# Nanobody substitutions against a cyanobacterial plasmid stabilization protein

The target is a plasmid stabilization system protein from Cyanobacteriota, possibly a single domain of it.

Target sequence: MVLRIFISPKATRDLDNISDYLAQNNPDVALRFFDTTRQTIAKLAQTPYLGSLYFSNNSQLEGLRKWKVKGFDKYLIFYLIENEQLIIIRILHVSRNIRKIFNQEN

Starting nanobody, numbered sequentially along the chain: EVQLVESGGGLVQAGESLRLSCAASGSISSKDIVGWYRQPPGKQREGVAAINYKGKAFYAESVKGRFAISKANAKNTVYLQMNSLRPEDTAVYYCKVMNWVSAYWGQGTQVTVSS

Co-folded model of the target and the binder:
Amino acid sequence: MVLRIFISPKATRDLDNISDYLAQNNPDVALRFFDTTRQTIAKLAQTPYLGSLYFSNNSQLEGLRKWKVKGFDKYLIFYLIENEQLIIIRILHVSRNIRKIFNQEN
Amino acid sequence: EVQLVESGGGLVQAGESLRLSCAASGSISSKDIVGWYRQPPGKQREGVAAINYKGKAFYAESVKGRFAISKANAKNTVYLQMNSLRPEDTAVYYCKVMNWVSAYWGQGTQVTVSS
């Protein structure tokens, strides 16, 4: 069974920012990042429990999972599984203070 | 579902220009990424140019300054202006329209640049 995909507004902004960063001197990398992110999300929609649980202090994010973008191992997809939907919450670089970001996600 | 049809390919001499068109059967959204890819003979398909969510154009280093991507949303059409063509630009050129959920490819148009 394939879950229906929902991309949050914050995750959309994350992709825009990453794409702009990657495209400054190498637009082919930015195009590949978008394609492989979409393919990774499609795989998660088919096999949603692949990602590891990510524990935060934010109760609204209980059950949050993380998974690497294929081919871009410094970028993580953070998502929830609710009501037969795959909900993409954020897409973040591993160097970010991810715990602080999710404590402020409200 | 969107169908994409490329046109404008052909045989040209080095230094000449071509303009490729990609007509979409459905509406192209402002949130779609639109782009051109090419597959040179015996090589893997590679990205050439794209317009992102914000309408900003990006180019592969090998075509920067020579190629220009544009879109006309009212006409559901994406263009690639190719100037100062070189033999290494020889490839099948594909347009692509994509978003987070879907990607659509055209069938391709051949561009051949003779020396």

All structures and binding effects here are computed, and none is measured.

## 1. Trp100→Ile

Trp100→Ile leaves the binder's predicted hold much tighter than that of the starting design, the first reference. This CDR3 position faces a hydrophobic patch formed by the target's Ile7, Leu15 and Ile41. Isoleucine keeps these contacts and trades target Phe34 for Arg38, probably fitting the patch better than the broad indole. Elsewhere, binder Phe58 gains target Asp20 and Gln24, while binder Tyr37 exchanges a hydrogen bond to target Asp35 for contact with Leu31. This variant becomes the reference.

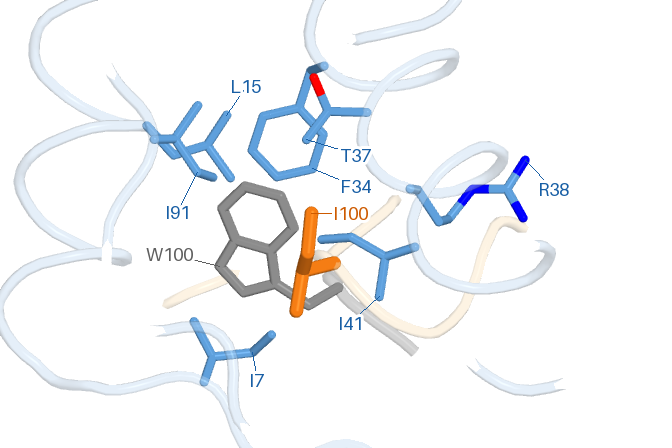
Trp100→Ile near target Ile7, Leu15 and Ile41, with the old side chain gray, the new one orange and target residues blue. Dashes in these pictures mark polar contacts in a single prediction; the text goes by what most predictions agree on, which may be fewer bonds.

## 2. Ile33→Leu/Val101→Leu

The Ile33→Leu/Val101→Leu variant should bind more tightly than the reference. In CDR1, Leu33 keeps the target's Phe34 and adds Leu31. In CDR3, Leu101 extends from the target's strand residue Ile5 to Ile7. Either added hydrophobic contact could explain the gain, which comes despite binder Ile100 losing target Thr37 and Arg38. Both substitutions are carried forward.

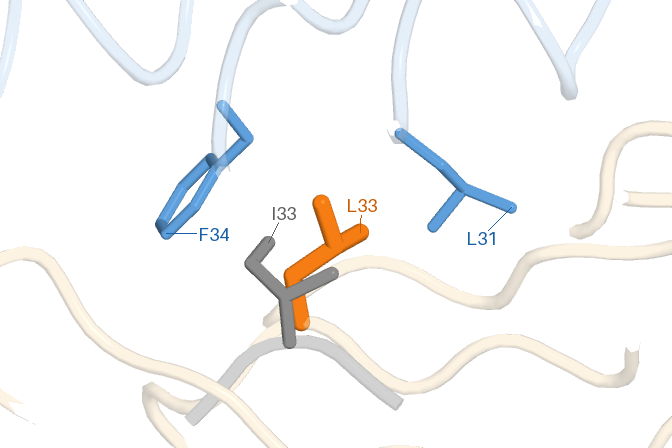
Ile33→Leu beside target Leu31 and Phe34.

## 3. Asn52→Lys/Ile100→Asp

Benchmarked against the reference, Asn52→Lys/Ile100→Asp ranks far lower for predicted binding. The variant has no reliably modelled position on the target. In the reference, CDR2's Asn52 hydrogen-bonds to target Asp20, and Ile100 occupies the hydrophobic patch. Burying a carboxylate there is probably costly, though the lysine may also contribute.

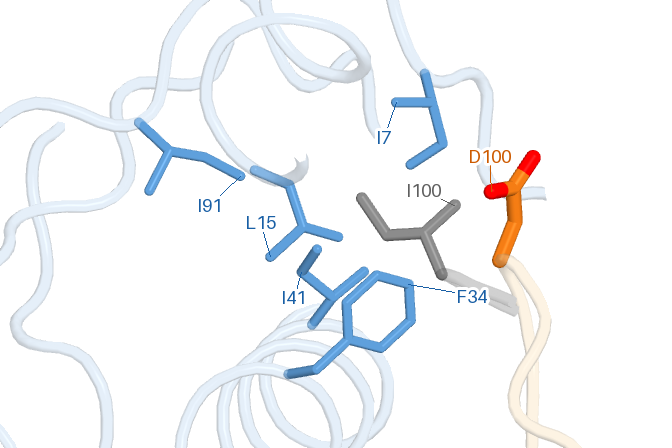
Ile100→Asp, overlaid on the earlier design's pose, near target Ile7, Leu15 and Ile41.

## 4. Leu33→Val/Leu101→Glu

Placed in the reference, Leu33→Val/Leu101→Glu appears unfavorable to predicted binding. The shorter Val33 retains target Phe34 but falls short of Leu31. Glu101 only grazes target Ile5 and Arg38, where leucine lay against Ile5 and Ile7. Lost nonpolar contact at either site may outweigh a new hydrogen bond from binder Tyr53 to target Asp16.

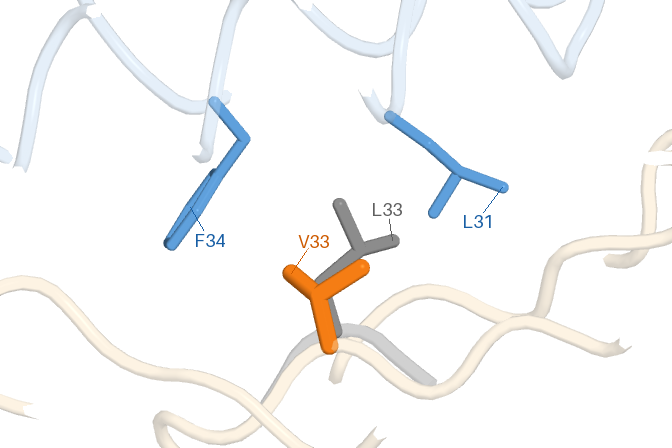
Leu33→Val beside target Leu31 and Phe34.

## 5. Lys96→Gln/Ala103→Asn

Lys96→Gln/Ala103→Asn leaves the modelled grip much looser than the reference's. CDR3's Lys96 forms a salt bridge with target Asp35, which neutral glutamine hardly reaches. Asn103 keeps alanine's contact with target Arg38 and adds a hydrogen bond to Asp35. That bond may be a poor replacement for the charge pair, although neither substitution is tested alone.

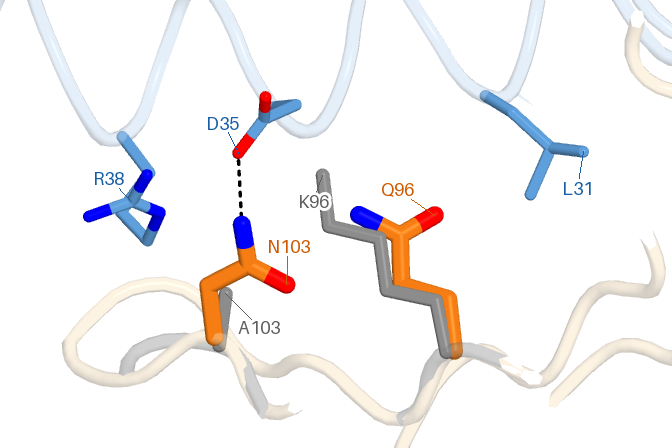
Lys96→Gln and Ala103→Asn near target Leu31, Asp35 and Arg38.

## 6. Tyr53→Ser/Phe58→Tyr/Leu101→Lys

The Tyr53→Ser/Phe58→Tyr/Leu101→Lys variant should bind about as well as the reference. In CDR2, Ser53 gives up most of tyrosine's contact with target Asp16, while Tyr58 preserves the ring against target Asp20, Ala23 and Gln24. Lys101 loses target Ile7 but stays against Ile5 and hydrogen-bonds to its backbone. The changes may each be mild or may cancel, and none is kept.

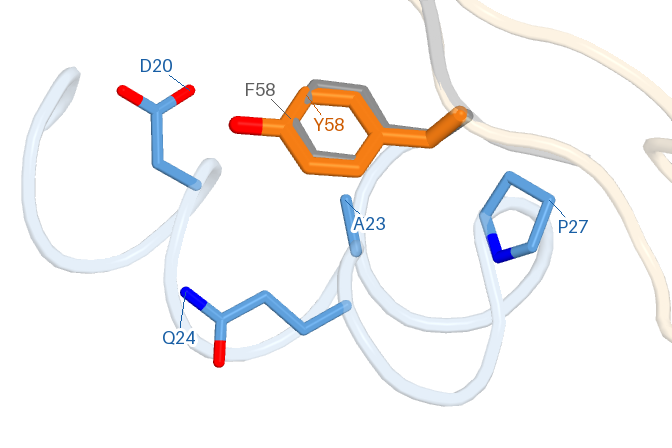
Phe58→Tyr beside target Asp20, Ala23, Gln24 and Pro27.

## 7. Ala50→Pro/Asn52→Gly/Tyr53→Phe

Set against the reference, Ala50→Pro/Asn52→Gly/Tyr53→Phe ranks lower for predicted binding. Within CDR2, Pro50 adds target Pro27 to its Leu31 contact. Phe53 adds target Thr12 and Phe34, plus a backbone hydrogen bond to Asp16. Gly52, however, forfeits the hydrogen bond to target Asp20. That loss, or the effect of proline and glycine on backbone shape, may outweigh the extra contacts.

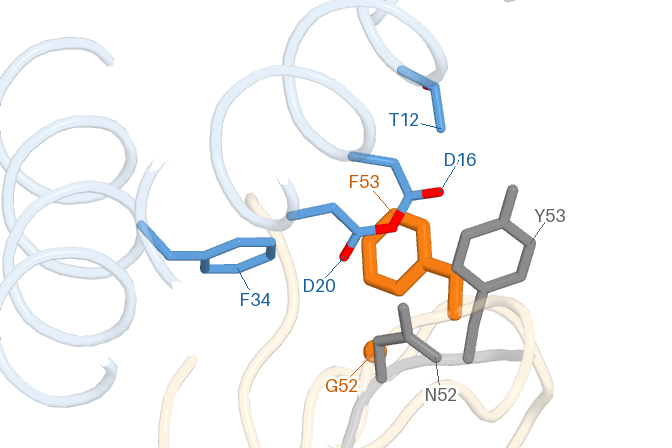
Asn52→Gly and Tyr53→Phe near target Thr12, Asp16, Asp20 and Phe34.

## 8. Leu33→His

In the reference background, Leu33→His is predicted to be strongly unfavorable to binding. Histidine keeps target Phe34 and forms a hydrogen bond to Asp16, but loses Leu31. Binder Met98 also loses contact with target Asp35. This single substitution suggests that position 33 is better served by an aliphatic side chain spanning target Leu31 and Phe34 than by a polar ring.

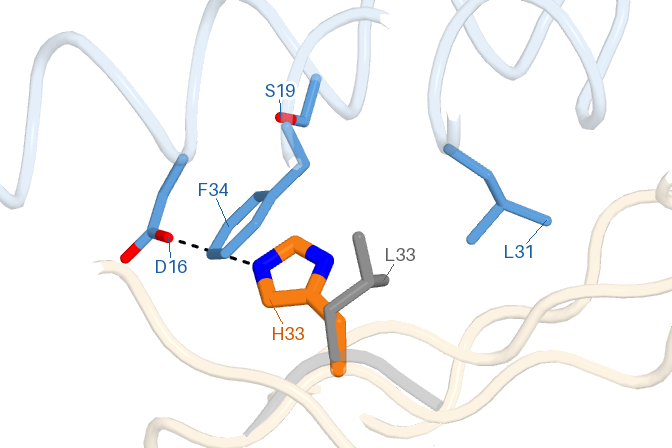
Leu33→His among target Asp16, Ser19, Leu31 and Phe34.

## 9. Gly35→Tyr/Tyr59→Phe

Gly35→Tyr/Tyr59→Phe greatly loosens the predicted hold relative to the reference. Tyr35 in CDR1 rests on target Leu31, which glycine only skims, but binder Leu33 and Ala50 both lose that residue, and Met98 loses target Asp35. CDR2's position 59 stays marginal to target Pro27. The likelier cause is the new ring at 35 crowding out its neighbors.

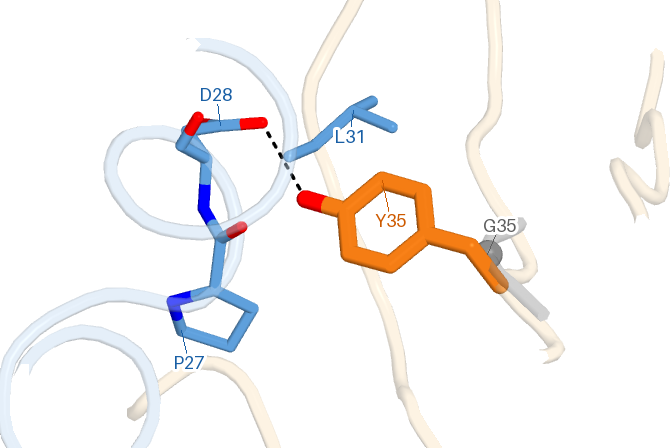
Gly35→Tyr near target Pro27, Asp28 and Leu31.

## 10. Phe58→Tyr/Leu101→Phe/Ala103→Leu

The Phe58→Tyr/Leu101→Phe/Ala103→Leu variant should bind far less tightly than the reference. Its placement is too uncertain to read contacts from. All three side chains grow, at positions facing the target's Asp20–Gln24 stretch, Ile5 and Arg38, respectively. Tyr58 is tolerated in trial 6, so suspicion falls more on added bulk in CDR3.

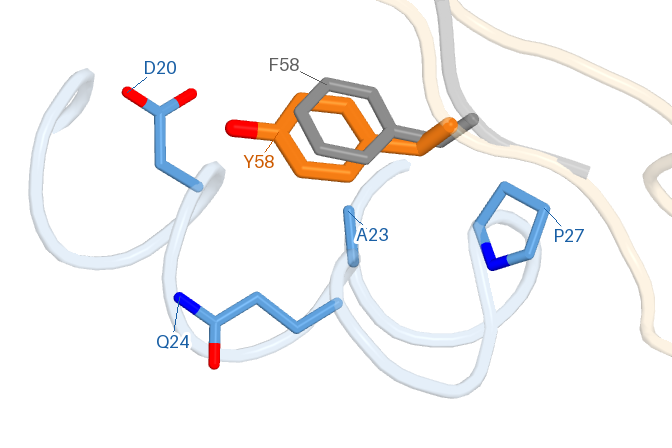
Phe58→Tyr near target Asp20, Ala23, Gln24 and Pro27.

## 11. Gly35→Trp/Ser102→Trp/Ala103→Asp

Compared with the reference, Gly35→Trp/Ser102→Trp/Ala103→Asp ranks far lower for computed binding. No dependable arrangement of the complex emerges. Tryptophans replace small residues lying near target Leu31 and Arg38, and a charge replaces the alanine that touches Arg38. Crowding at binder position 35 would agree with trial 9, but the three effects cannot be separated.

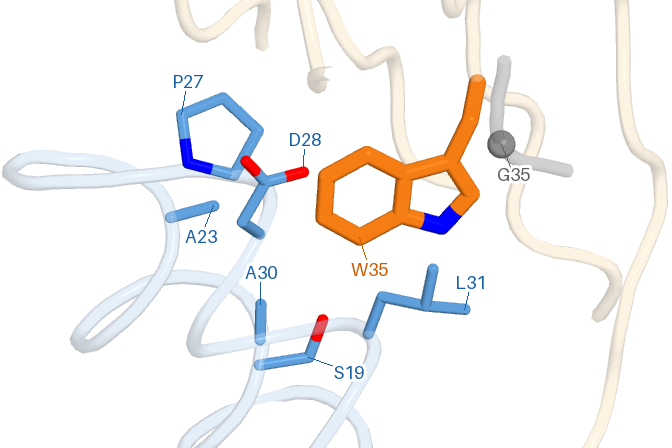
Gly35→Trp near target Pro27, Asp28, Ala30 and Leu31.

## 12. Phe58→Val

Introduced into the reference, Phe58→Val appears highly unfavorable to predicted binding. This change alone leaves the nanobody without a convincing docked position. Phenylalanine lies across Asp20, Ala23 and Gln24 on a target helix, and a short, branched valine presumably cannot cover that stretch.

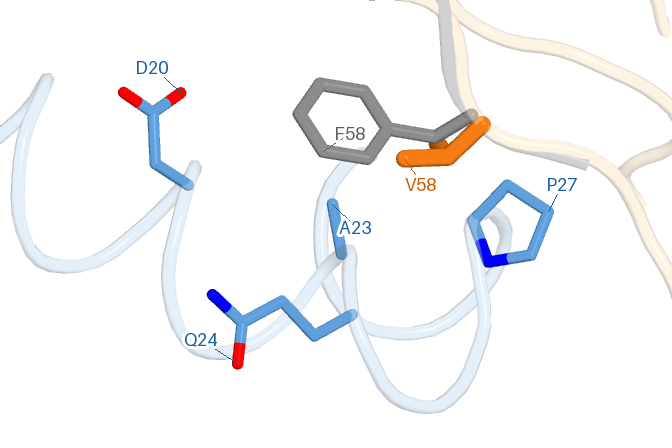
Phe58→Val near target Asp20, Ala23, Gln24 and Pro27.

## 13. Phe58→Arg/Lys96→Gln

Phe58→Arg/Lys96→Gln leaves the predicted hold looser than the reference's. Arginine is long enough to retain target Ala23 and Gln24, and it forms a salt bridge with Asp20. Gln96 again gives up the salt bridge to target Asp35. The drop is smaller than in trial 5, which shares Gln96, so Arg58 may compensate in part, or Asn103 may carry its own cost there.

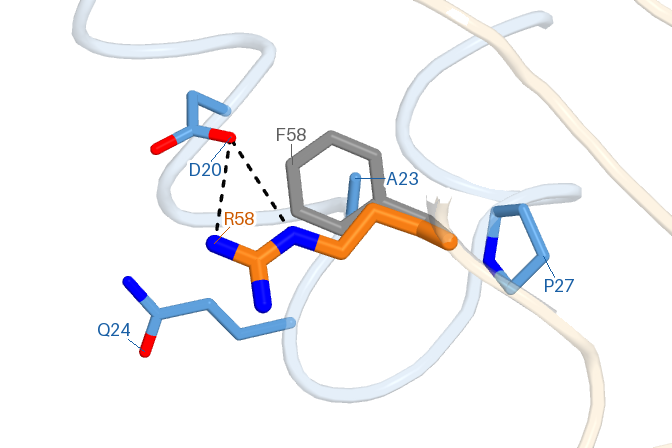
Phe58→Arg beside target Asp20, Ala23, Gln24 and Pro27.

## 14. Met98→Leu/Asn99→Thr/Ser102→Asn

The Met98→Leu/Asn99→Thr/Ser102→Asn variant is expected to bind more tightly than the reference. Leu98 keeps target Phe34 and Asp35 but drops Leu31. Thr99 and Asn102 remain on the fringe near target Arg38, like the residues they replace. The contacts do not explain the gain, though branched side chains might steady CDR3. All three substitutions enter the reference.

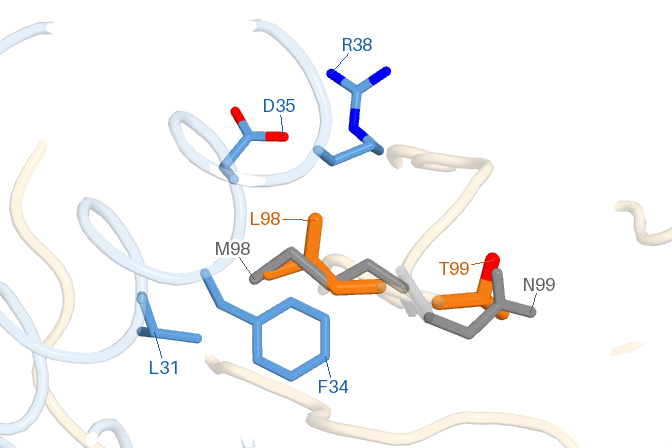
Met98→Leu and Asn99→Thr near target Leu31, Phe34, Asp35 and Arg38.

## 15. Tyr59→Thr/Leu101→Met

Benchmarked against the updated reference, Tyr59→Thr/Leu101→Met ranks about equally for predicted binding. Thr59, like tyrosine, only brushes target Pro27. Met101 preserves the contact with target Ile5, now leucine's only steady partner. Binder Tyr53 gains a hydrogen bond to target Asp16, and Leu98 reaches target Leu31, without evident benefit. The reference is unchanged.

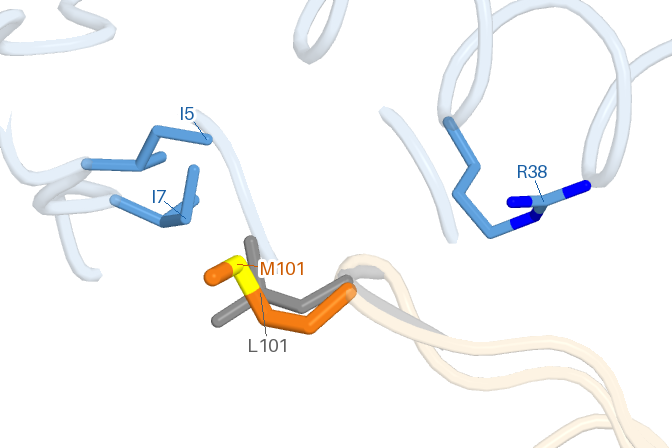
Leu101→Met near target Ile5, Ile7 and Arg38.

## 16. Leu33→Pro/Tyr53→Phe/Tyr59→Asp

Added to the reference, Leu33→Pro/Tyr53→Phe/Tyr59→Asp is predicted to be very unfavorable to binding. The complex cannot be modelled with confidence. Proline removes the leucine spanning target Leu31 and Phe34 and may distort CDR1, making it a plausible cause. Losing the hydroxyl at 53, near target Asp16, or adding negative charge at 59 could also matter.

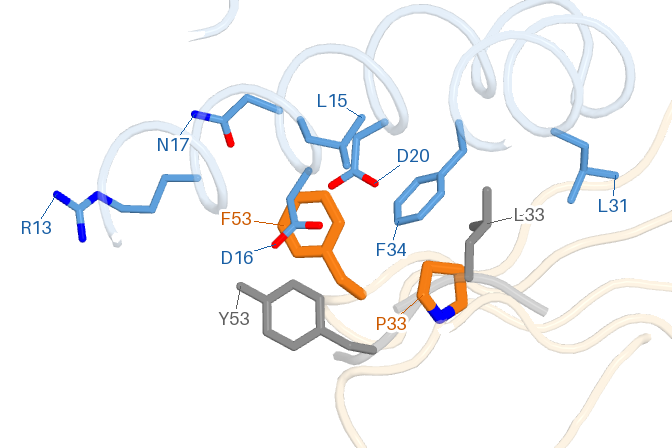
Leu33→Pro and Tyr53→Phe, overlaid on the earlier design's pose, near target Asp16, Leu31 and Phe34.

## 17. Leu33→Tyr/Phe58→Tyr

Leu33→Tyr/Phe58→Tyr leaves the computed grip much looser than the reference's. Tyr33 keeps target Leu31 and Phe34 and adds Ser19, while Tyr58 retains phenylalanine's partners. The contacts therefore offer no clear explanation. Given trials 6 and 8, a bulky polar ring fitting poorly at position 33 is the likelier cause.

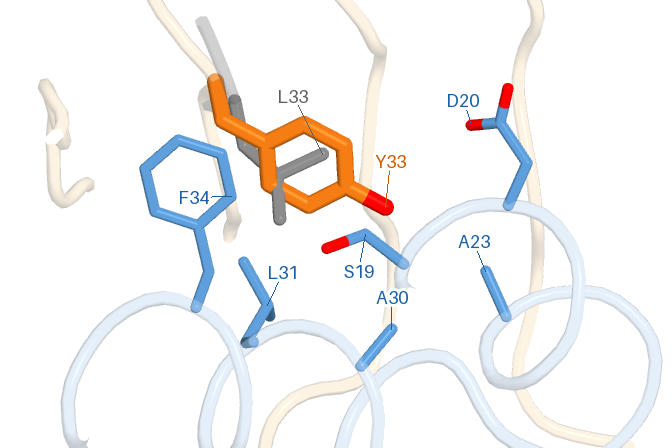
Leu33→Tyr among target Ser19, Leu31 and Phe34.

## 18. Asp32→Gln/Tyr53→Ser

The Asp32→Gln/Tyr53→Ser variant should bind about as well as the reference. CDR1's position 32 has no persistent target contact with either side chain. Ser53 again largely withdraws from target Asp16. Together with trial 6, this suggests that the ring at 53 contributes little. Neither substitution is retained.

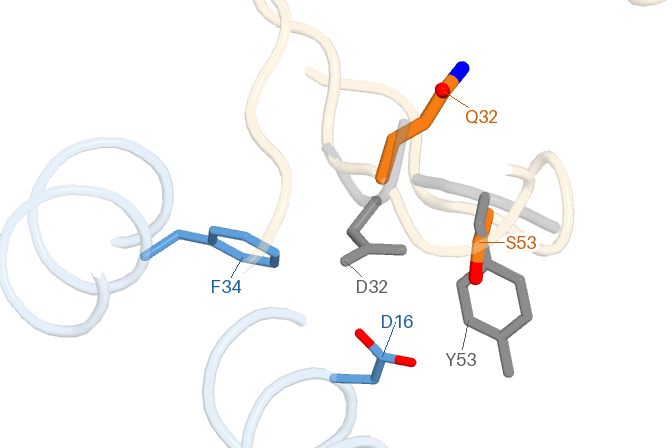
Asp32→Gln and Tyr53→Ser with target Asp16 and Phe34.

## 19. Leu101→Phe

Set against the reference, Leu101→Phe ranks about equally for predicted binding. The ring lies against target Ile5 as leucine does, while binder Ala103 loses contact with target Arg38. Position 101 appears to have room for varied side chains. This points toward Leu103, or the combination, as the problem in trial 10, although the reference there differs. Leu101 stays.

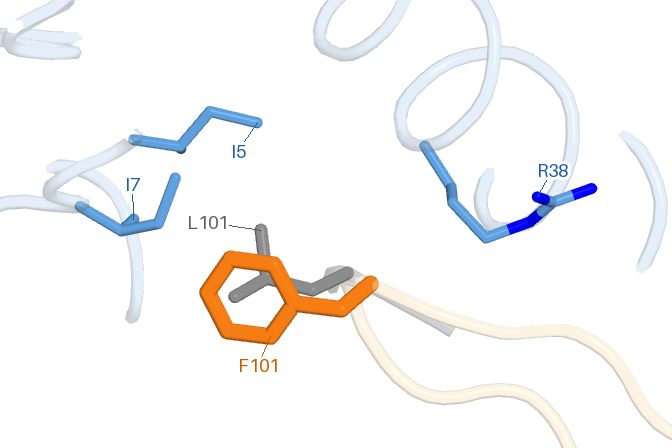
Leu101→Phe near target Ile5, Ile7 and Arg38.

## The resulting design and the target's preferences

The best design is the trial 14 variant: EVQLVESGGGLVQAGESLRLSCAASGSISSKDLVGWYRQPPGKQREGVAAINYKGKAFYAESVKGRFAISKANAKNTVYLQMNSLRPEDTAVYYCKVLTILNAYWGQGTQVTVSS

It carries Ile33→Leu/Met98→Leu/Asn99→Thr/Trp100→Ile/Val101→Leu/Ser102→Asn. Its interface is confidently modelled, and its predicted binding is far better than the starting nanobody's.

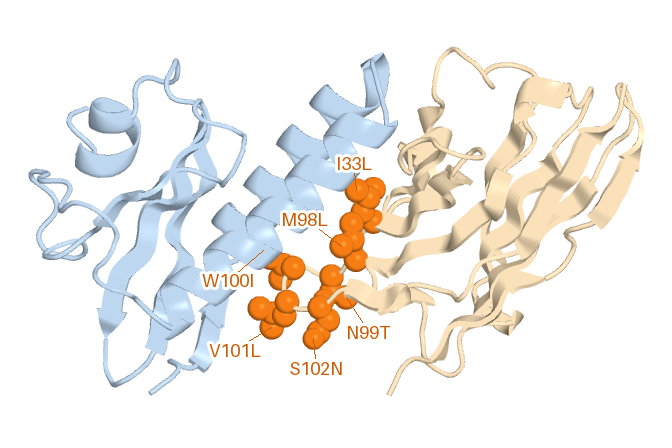
The whole final complex, with the target pale blue, the binder pale orange and side chains that differ from the start as orange spheres.

The predictions favor an aliphatic core on the binder: Ile100 against target Ile7, Leu15 and Ile41, Leu33 across target Leu31 and Phe34, and Leu98 beside target Phe34. Binder position 58 suits a large side chain, such as phenylalanine, along target Asp20, Ala23 and Gln24. Single substitutions support the choices at 33, 58 and 100.

On the evidence of combined substitutions, the predictions also favor keeping binder Lys96 paired with target Asp35, binder Asn52 bonded to target Asp20, and small residues at binder positions 35 and 103. Binder positions 32, 53, 59 and 101 appear more permissive.

The changes to avoid are histidine at binder position 33, valine at 58 and a return to tryptophan at 100, and probably also tyrosine or proline at 33, aromatics at 35 and acidic residues at 100 or 101. In these models, an added hydrogen bond does not rescue a variant that gives up the hydrophobic fit around target Leu31.